# Mutating a minibinder against a TIGR04076 family protein

Target, a TIGR04076 family protein: MVNIIQLRRIEVGAPYKVKITVVKKTFHSDLVEQYSDCAENWRETSTGNNPNCCHAFDIGHEFISDGTHMPENFPDAPWVDIQKYVFILGRGGNMLGTKEGTFVTNCTDGFRPVTYKLERIEN

Starting binder: GESLEELLVKLVDKYLEEFGNVDVNDKAIFEAVGLYQFADDEERAERKYDAFIEAIEEKEENGEISEEVAEELIELAEQIFEIITS

Modelled complex:
Amino acid sequence: MVNIIQLRRIEVGAPYKVKITVVKKTFHSDLVEQYSDCAENWRETSTGNNPNCCHAFDIGHEFISDGTHMPENFPDAPWVDIQKYVFILGRGGNMLGTKEGTFVTNCTDGFRPVTYKLERIEN
Amino acid sequence: GESLEELLVKLVDKYLEEFGNVDVNDKAIFEAVGLYQFADDEERAERKYDAFIEAIEEKEENGEISEEVAEELIELAEQIFEIITS
């Protein structure tokens, strides 16, 4: 059973919007070669076995969340991974060990993780 | 009364007033979010509720928050859990 954190029913507005930026795309060729079902397929496509893959977006692509909800066109799977941090930032909180109003995190794709920068911005 | 969503937001806002920086593994705030997330699963919601209460009581014992703040956070979690179990 997948443990999914979903905040979509929250109608109380967040004080801040949160910008989500693709800042890094990683390919773990060693893990793909050793553990994937078809290394050639993973190496040559962005889709692999994950139909909701975040690899469709280039480095520098930006999305804007209202501080609570998934932005338009943001992929569902990585949203599950990052939404709790968007929620904290959108309500004015900060993440320990990063600059105020920022956080850096990634999707849970173990072969091809995409790294996102989250930034609280003014409404 | 207030909805589960309104109570969760109140709890999170109160917590963030006290703790400006949240660890990625912060058990209190993410147990509270989990309590809401699993509202349809009473047994799991109870585990999240219990974990939240324990985390807040530990923070009070360690002097990280006052007794007054701990009582406020616990009361909000209790209201959420009462709705879930009613």
């Amino acid at each position: 059973m997948v443990n999914i954190i979903q905040l979509r029913r929250i109608e109380v507005g967040a004080p801040y919007k949160v910008k989500i930026t693709v800042v890094k795309k990683t390919f773990h060729s060693d893990l793909v070669e050793q553990y994937s079902d078809c290394a050639e397929n993973w190496r040559e496509t962005s889709t692999g076995n994950n139909p909701n893959c975040c690899h469709a977006f280039d480095i520098g692509h930006e999305f804007i969340s209202d501080g609570t909800h998934m932005p338009e066109n943001f992929p569902d799977a990585p949203w599950v991974d990052i939404q709790k941090y968007v929620f904290i930032l959108g309500r004015g909180g900060n993440m320990l060990g990063t600059k105020e109003g920022t956080f850096v995190t990634n999707c849970t794709d173990g072969f091809r993780p995409v790294t996102y920068k989250l930034e609280r911005i003014e409404n | 009364g207030e909805s589960l969503e309104e109570l969760l937001v109140k709890l999170v806002d109160k917590y963030l007033e006290e703790f400006g920086n949240v660890d990625v593994n912060d058990k209190a705030i993410f147990e509270a979010v989990g309590l809401y997330q699993f509202a349809d699963d009473e047994e799991r919601a109870e585990r999240k509720y219990d974990a939240f209460i324990e985390a807040i009581e530990e923070k009070e014992e360690n002097g990280e928050i006052s007794e007054e703040v701990a009582e406020e956070l616990i009361e909000l979690a209790e209201q959420i859990f009462e709705i879930i179990t009613s």

All structures and effects on binding here are computed predictions, not measurements.

## 1. Candidate V9F

Val9, in the binder's first helix, rests against target Val12. Is V9F predicted to be beneficial, detrimental or neutral?

Result: Beneficial, and it becomes the reference, the design that subsequent candidates build on. The binder shifts, and Phe9 touches target Val12, Pro15, Phe87 and Arg91. The ring probably fills a space that valine cannot span.

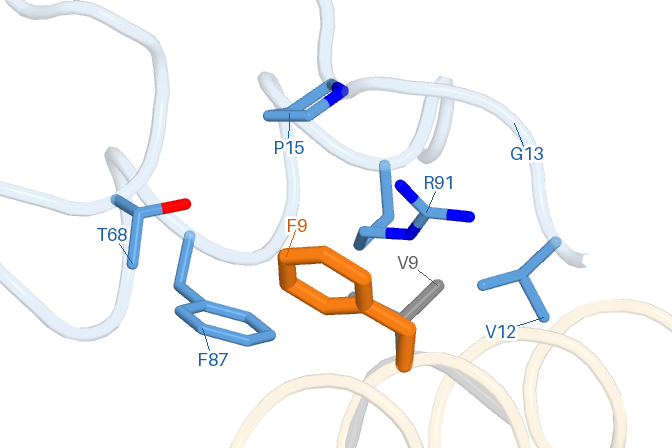
V9F, with the old binder overlaid on the new pose, shows the old side chain in gray, the new in orange, and target residues including Val12, Pro15, Phe87 and Arg91 in blue. Only one of the repeated predictions is pictured each time, with dashes for its possible hydrogen bonds; the discussion ignores those that don't recur across predictions.

## 2. Candidate K14V, E17S, V24L

Binder Lys14 and Glu17, in helix 1, have no lasting contacts, while loop residue Val24 touches target Phe103. Do K14V, E17S and V24L together improve predicted binding?

Result: No, it stays about the same, and the reference stands. Val14 grazes target Arg8, Ser17 remains free, and Leu24 adds target Met95. Opposing effects could be hidden here.

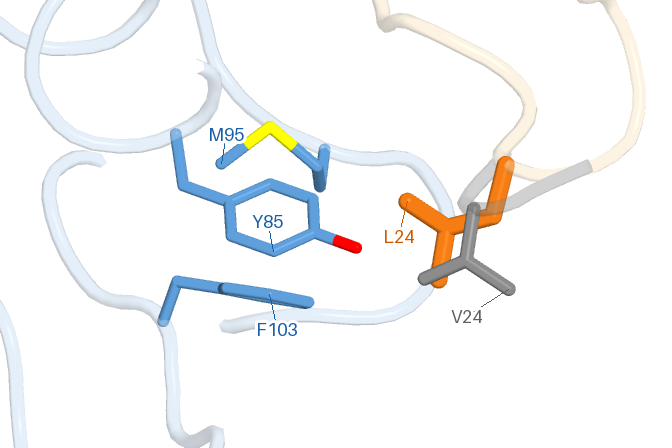
V24L beside target Tyr85, Met95 and Phe103.

## 3. Candidate V24L

V24L alone enlarges the loop residue lying against target Phe103. True or false: this candidate and the reference are predicted to bind about equally?

Result: False; modelled binding is worse, so Val24 stays. Leu24 reaches target Met95 as well as Phe103, and binder Ile29 meets target Ile88, but leucine may fit less comfortably. The other two mutations in candidate 2 apparently offset this cost.

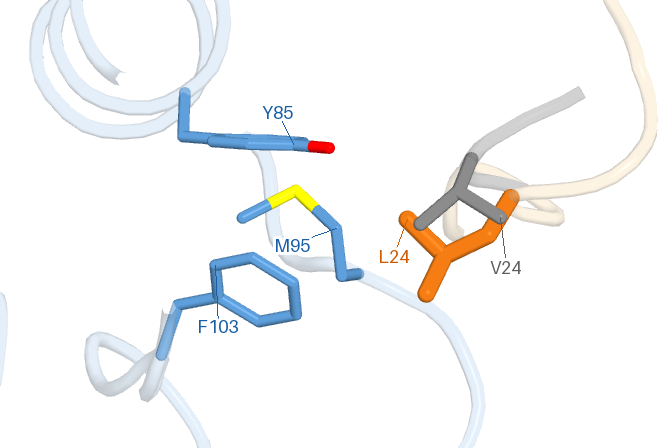
V24L with target Tyr85, Met95 and Phe103.

## 4. Candidate E58A

Binder Glu58, in helix 3, has no stable contact with the target. Does the prediction sort E58A as a stronger binder, a weaker binder or no change?

Result: A weaker binder, so it is set aside. Ala58 makes no contact either, leaving the loss unexplained.

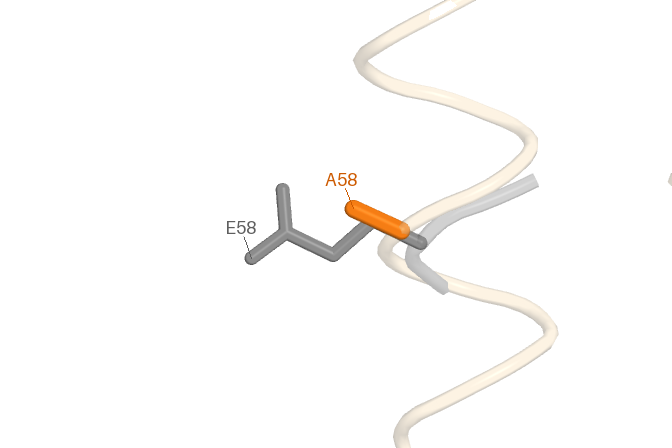
E58A, with no target residue near enough to show.

## 5. Candidate K14V, E18V, F38Y

Binder Lys14 and Glu18 in helix 1, and Phe38 in helix 2, all lack consistent contacts. Would you expect K14V, E18V and F38Y to help engage the target?

Result: Yes, they are predicted to help, and all three enter the reference. Both valines settle against target Leu7, while Tyr38 brushes target Val80. Replacing charges with nonpolar groups beside a leucine plausibly helps, though no mutation can be credited individually.

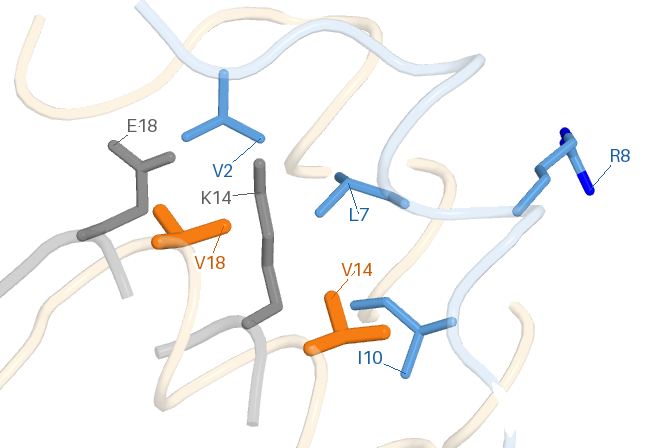
K14V and E18V near target Val2, Leu7, Arg8 and Ile10.

## 6. Candidate E17S

In the new reference, helix 1 residue Glu17 lies against target Leu7 and Ile10. Which label fits E17S: beneficial, detrimental or neutral?

Result: Detrimental in the prediction, so Glu17 stays. Ser17 loses both contacts, probably because it is too short to cover these nonpolar side chains. In candidate 2, there were no such contacts to lose.

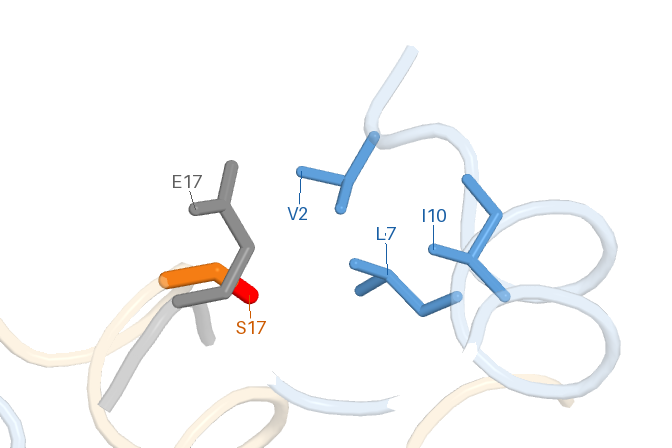
E17S near target Val2, Leu7 and Ile10.

## 7. Candidate V24L

The binder's loop residue Val24 still touches target Phe103. Does V24L improve predicted binding in this reference?

Result: No, it worsens, and valine is retained. Leucine again adds target Met95, and binder Ile29 and Phe30 meet target Ile88. The repeated loss suggests that this loop accommodates the compact valine better.

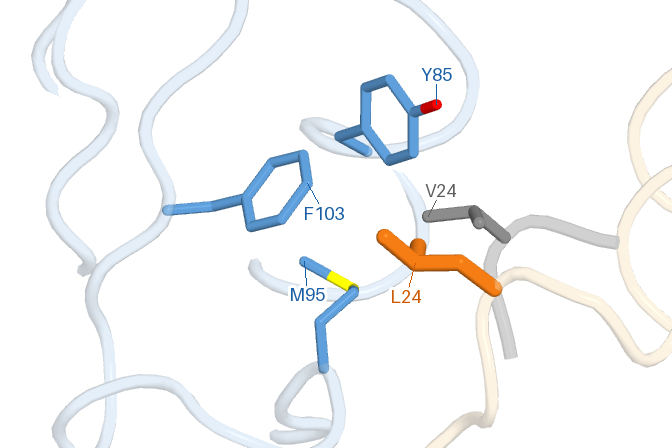
V24L next to target Tyr85, Met95 and Phe103.

## 8. Candidate D13H

Binder Asp13, in helix 1, forms a salt bridge with target Arg91. True or false: D13H leaves predicted binding about equal to the reference's?

Result: False; it is far worse, and Asp13 stays. His13 touches target Ile10 instead, while binder Phe9 and Val12 lose target Phe87. The charge pair probably also holds the neighboring nonpolar contacts in place.

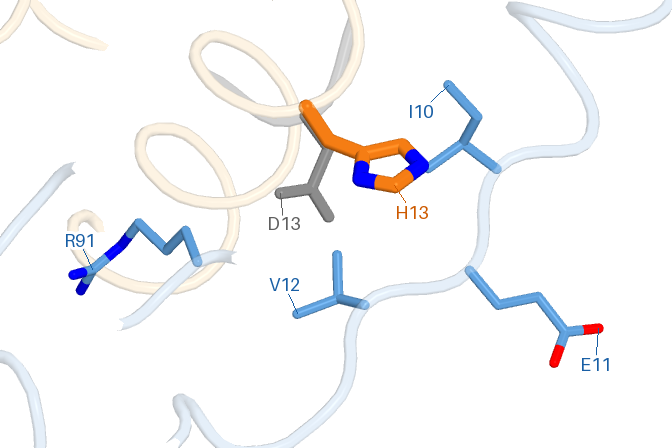
D13H among target Ile10, Glu11, Val12 and Arg91.

## 9. Candidate Q37D

Binder Gln37, in helix 2, leans on target Gln83. Where does Q37D belong: stronger predicted binding, weaker, or no change?

Result: No change, and the reference stands. The shorter Asp37 only skims target Gln83, suggesting that this contact contributes little.

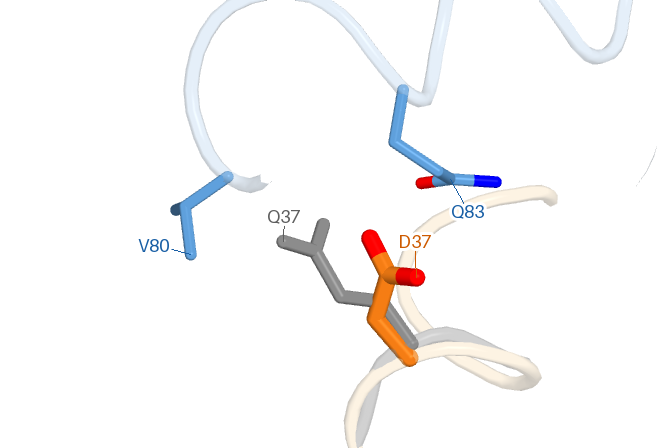
Q37D beside target Val80 and Gln83.

## 10. Candidate L8A, E58A

Binder Leu8, in helix 1, touches target Phe87, while Glu58 in helix 3 has no target partner. Should L8A and E58A together help engagement?

Result: Yes, in the prediction, and both are carried forward. Ala8 hardly reaches target Phe87, and binder Glu5 loses a hydrogen bond to target His69. However, binder Val24 gains target Met95, and binder Ile29 and Phe30 gain target Ile88. A smaller residue 8 may let the binder settle better. E58A alone hurt an earlier reference, which points toward L8A, but L8A is not tested alone.

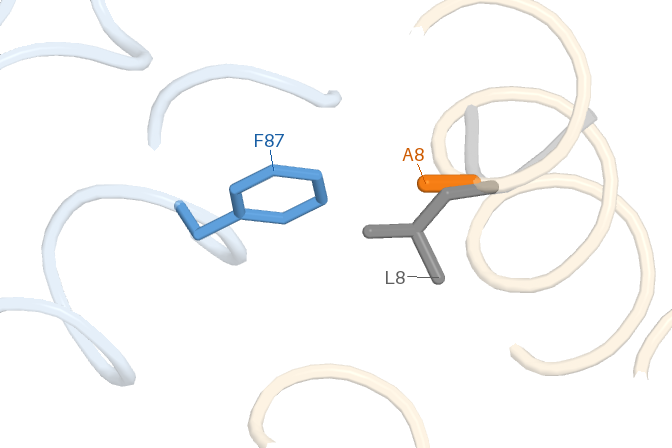
L8A beside target Phe87.

## 11. Candidate F9I

Binder Phe9, in helix 1, now contacts target Val12, Pro15, Thr68, Phe87 and Arg91. Is F9I beneficial, detrimental or neutral?

Result: Strongly detrimental to predicted binding, so Phe9 stays. Ile9 loses target Pro15 and Thr68. Being nonpolar seems insufficient without the ring's reach and broad face.

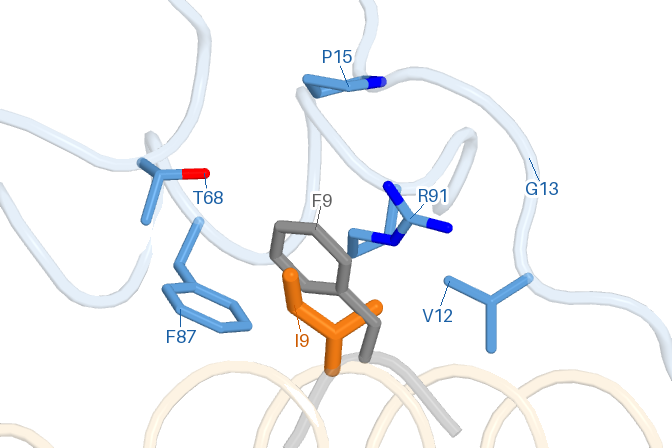
F9I among target Val12, Pro15, Thr68, Phe87 and Arg91.

## 12. Candidate F30Y

Binder Phe30, in helix 2, sits against target Lys84, Tyr85 and Ile88. Does F30Y raise predicted binding?

Result: No, it stays about the same, and Phe30 remains. Tyr30 keeps the same partners, so the shared ring probably does the work and the hydroxyl adds little.

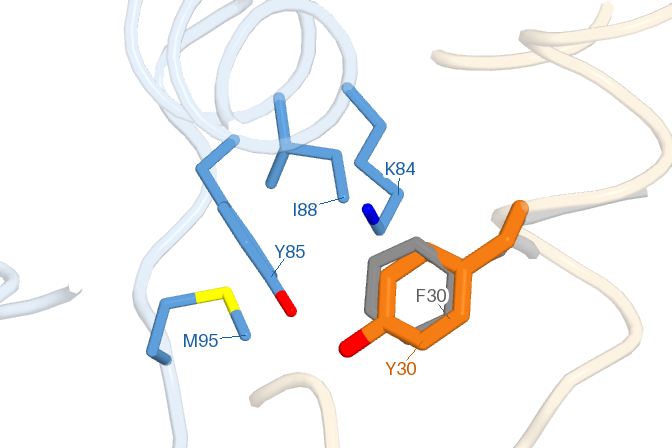
F30Y with target Lys84, Tyr85, Ile88 and Met95.

## 13. Candidate Q37I

Binder Gln37, in helix 2, now hydrogen-bonds to target Gln83. True or false: Q37I and the reference are predicted to bind about equally?

Result: True, and the reference is kept. Ile37 gives up the hydrogen bond but rests against target Gln83 and Lys84. As with aspartate, the position appears tolerant.

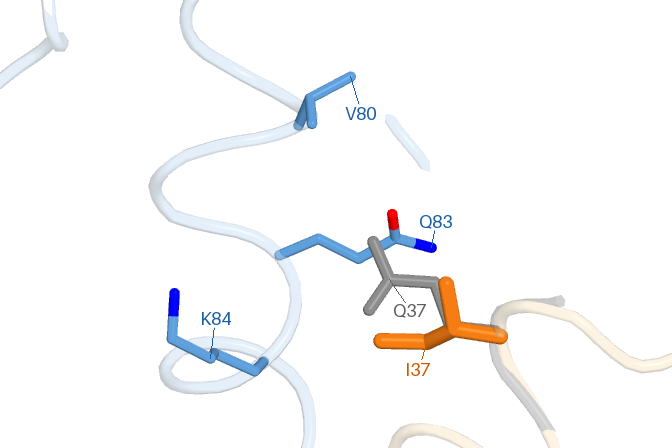
Q37I near target Val80, Gln83 and Lys84.

## 14. Candidate V18I

Binder Val18, in helix 1, touches target Leu7. Is V18I computed to give a stronger binder, a weaker binder or no change?

Result: No change, so Val18 stays. Ile18 also reaches target Val2, but valine may already cover target Leu7 adequately.

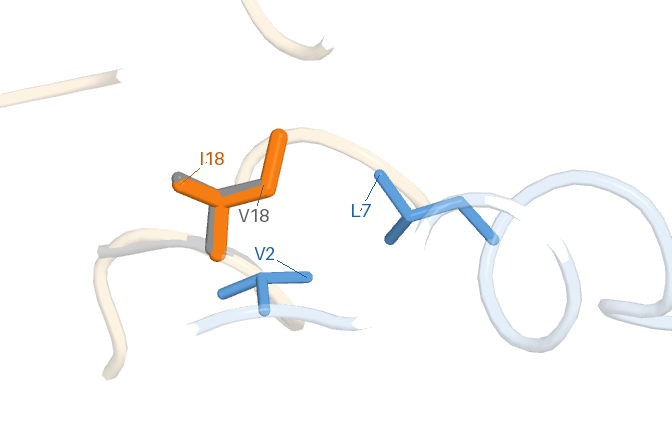
V18I beside target Val2 and Leu7.

## 15. Candidate V14I

Binder Val14, one helical turn earlier, also touches target Leu7. Would you expect V14I to help engagement?

Result: No, modelled engagement seems unaffected, and Val14 stays. Ile14 keeps the same partner, and its extra carbon apparently finds nothing useful to cover.

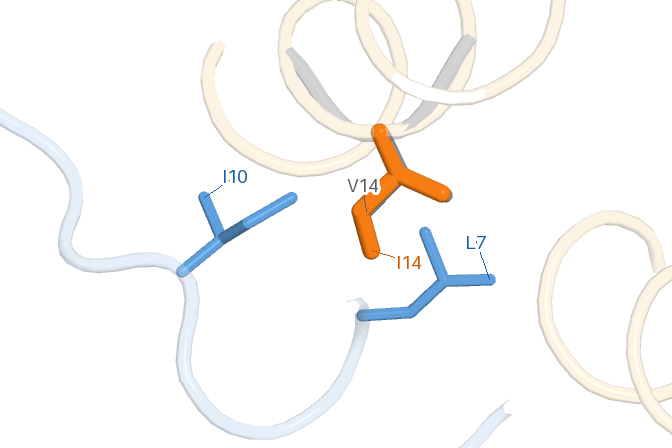
V14I beside target Leu7 and Ile10.

## 16. Candidate F9A, D23S

Binder Phe9 in helix 1 nestles among target Val12, Pro15, Thr68, Phe87 and Arg91, while loop residue Asp23 touches target Leu96. Are F9A and D23S together beneficial, detrimental or neutral?

Result: Highly detrimental in the prediction, and neither is kept. Ala9 retains only target Arg91, and Ser23 grazes target Met95 and Leu96. Losing the ring is a likely cause, given F9I, although D23S may contribute.

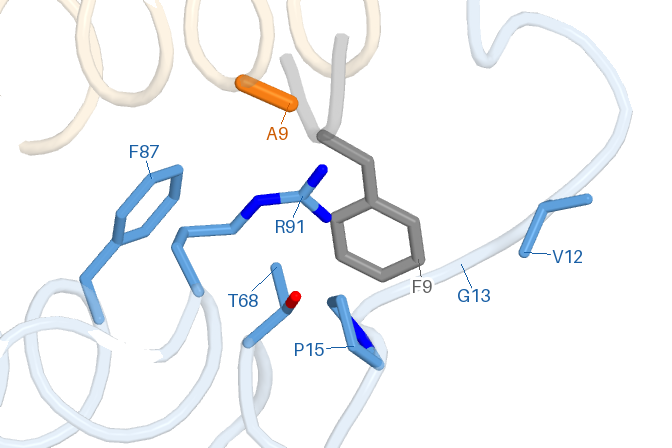
F9A among target Val12, Pro15, Thr68, Phe87 and Arg91.

## 17. Candidate K10T, D23F, E75R

Binder Lys10 in helix 1 touches target Val12, loop residue Asp23 touches target Leu96, and Glu75 in helix 4 has no regular contact. Do K10T, D23F and E75R improve predicted binding?

Result: No, it is far worse, and the reference stands. Thr10 scarcely reaches target Val12, Phe23 keeps target Leu96, and Arg75 finds no target partner. Binder Val24 and Phe30 also lose contacts, and Gln37 loses its hydrogen bond. The interface may loosen broadly, but the responsible mutation cannot be singled out.

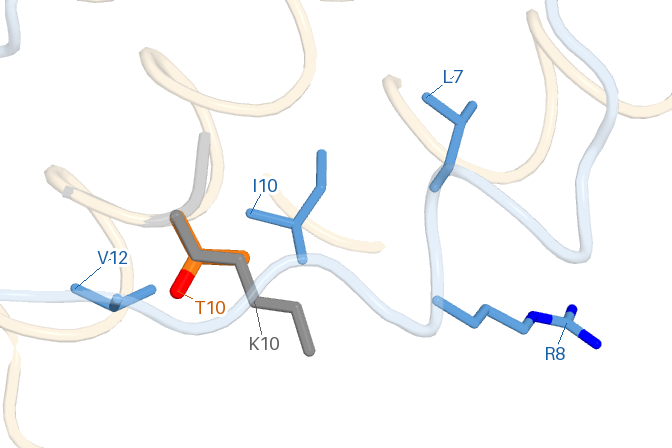
K10T near target Leu7, Arg8, Ile10 and Val12.

## 18. Candidate E5D

Binder Glu5, early in helix 1, only brushes target Thr68 and His69. True or false: E5D is predicted to bind about as well as the reference?

Result: True, and Glu5 stays. The shorter Asp5 loses these faint contacts, which probably matter little.

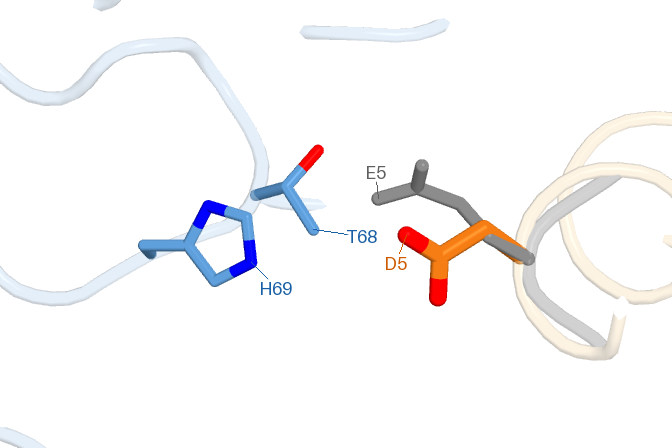
E5D near target Thr68 and His69.

## 19. Candidate A8G, D13N

In binder helix 1, Ala8 lightly touches target Phe87, and Asp13 pairs with target Arg91. Do A8G and D13N sort under stronger predicted binding, weaker, or no change?

Result: Much weaker, and neither is kept. The binder cannot be placed reliably, so its contacts are unknown. Asparagine lacks the salt bridge's negative charge, and glycine may destabilize the helix; either or both could be responsible.

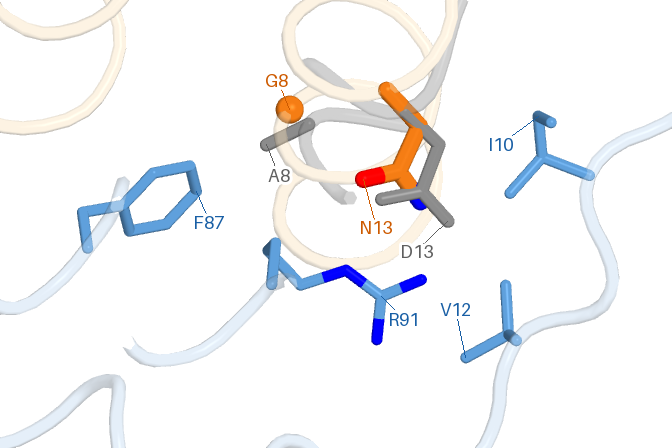
D13N and A8G with target Ile10, Val12, Phe87 and Arg91.

## What does this target want from a binder?

The best design is candidate 10, carrying L8A, V9F, K14V, E18V, F38Y and E58A. It is predicted to bind far better than the starting binder, with a confidently modelled interface.

Final binder: GESLEELAFKLVDVYLEVFGNVDVNDKAIFEAVGLYQYADDEERAERKYDAFIEAIEAKEENGEISEEVAEELIELAEQIFEIITS

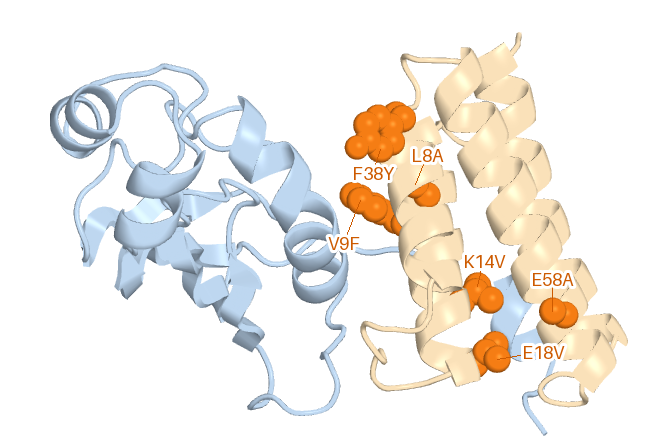
The final complex, with the target pale blue, the binder pale orange and the mutated side chains as orange spheres.

The predictions chiefly favor two features of binder helix 1: an aromatic ring at position 9, between target Val12, Pro15, Thr68, Phe87 and Arg91, and a negative charge at 13, paired with target Arg91. They also favor valine or isoleucine at 14 and 18 against target Leu7, a long side chain such as glutamate at 17, and probably alanine at 8.

In the modelled binder loop, the backbone of Val22 hydrogen-bonds to target Asn94 and Leu96, and a compact valine suits position 24. In helix 2, either phenylalanine or tyrosine serves at 30, against target Lys84, Tyr85 and Ile88. Binder positions 5 and 37 tolerate the substitutions tried.

The predictions disfavor removing the ring at 9 or the charge at 13, shortening 17 once it touches the target, and placing leucine at 24, even though that adds contacts.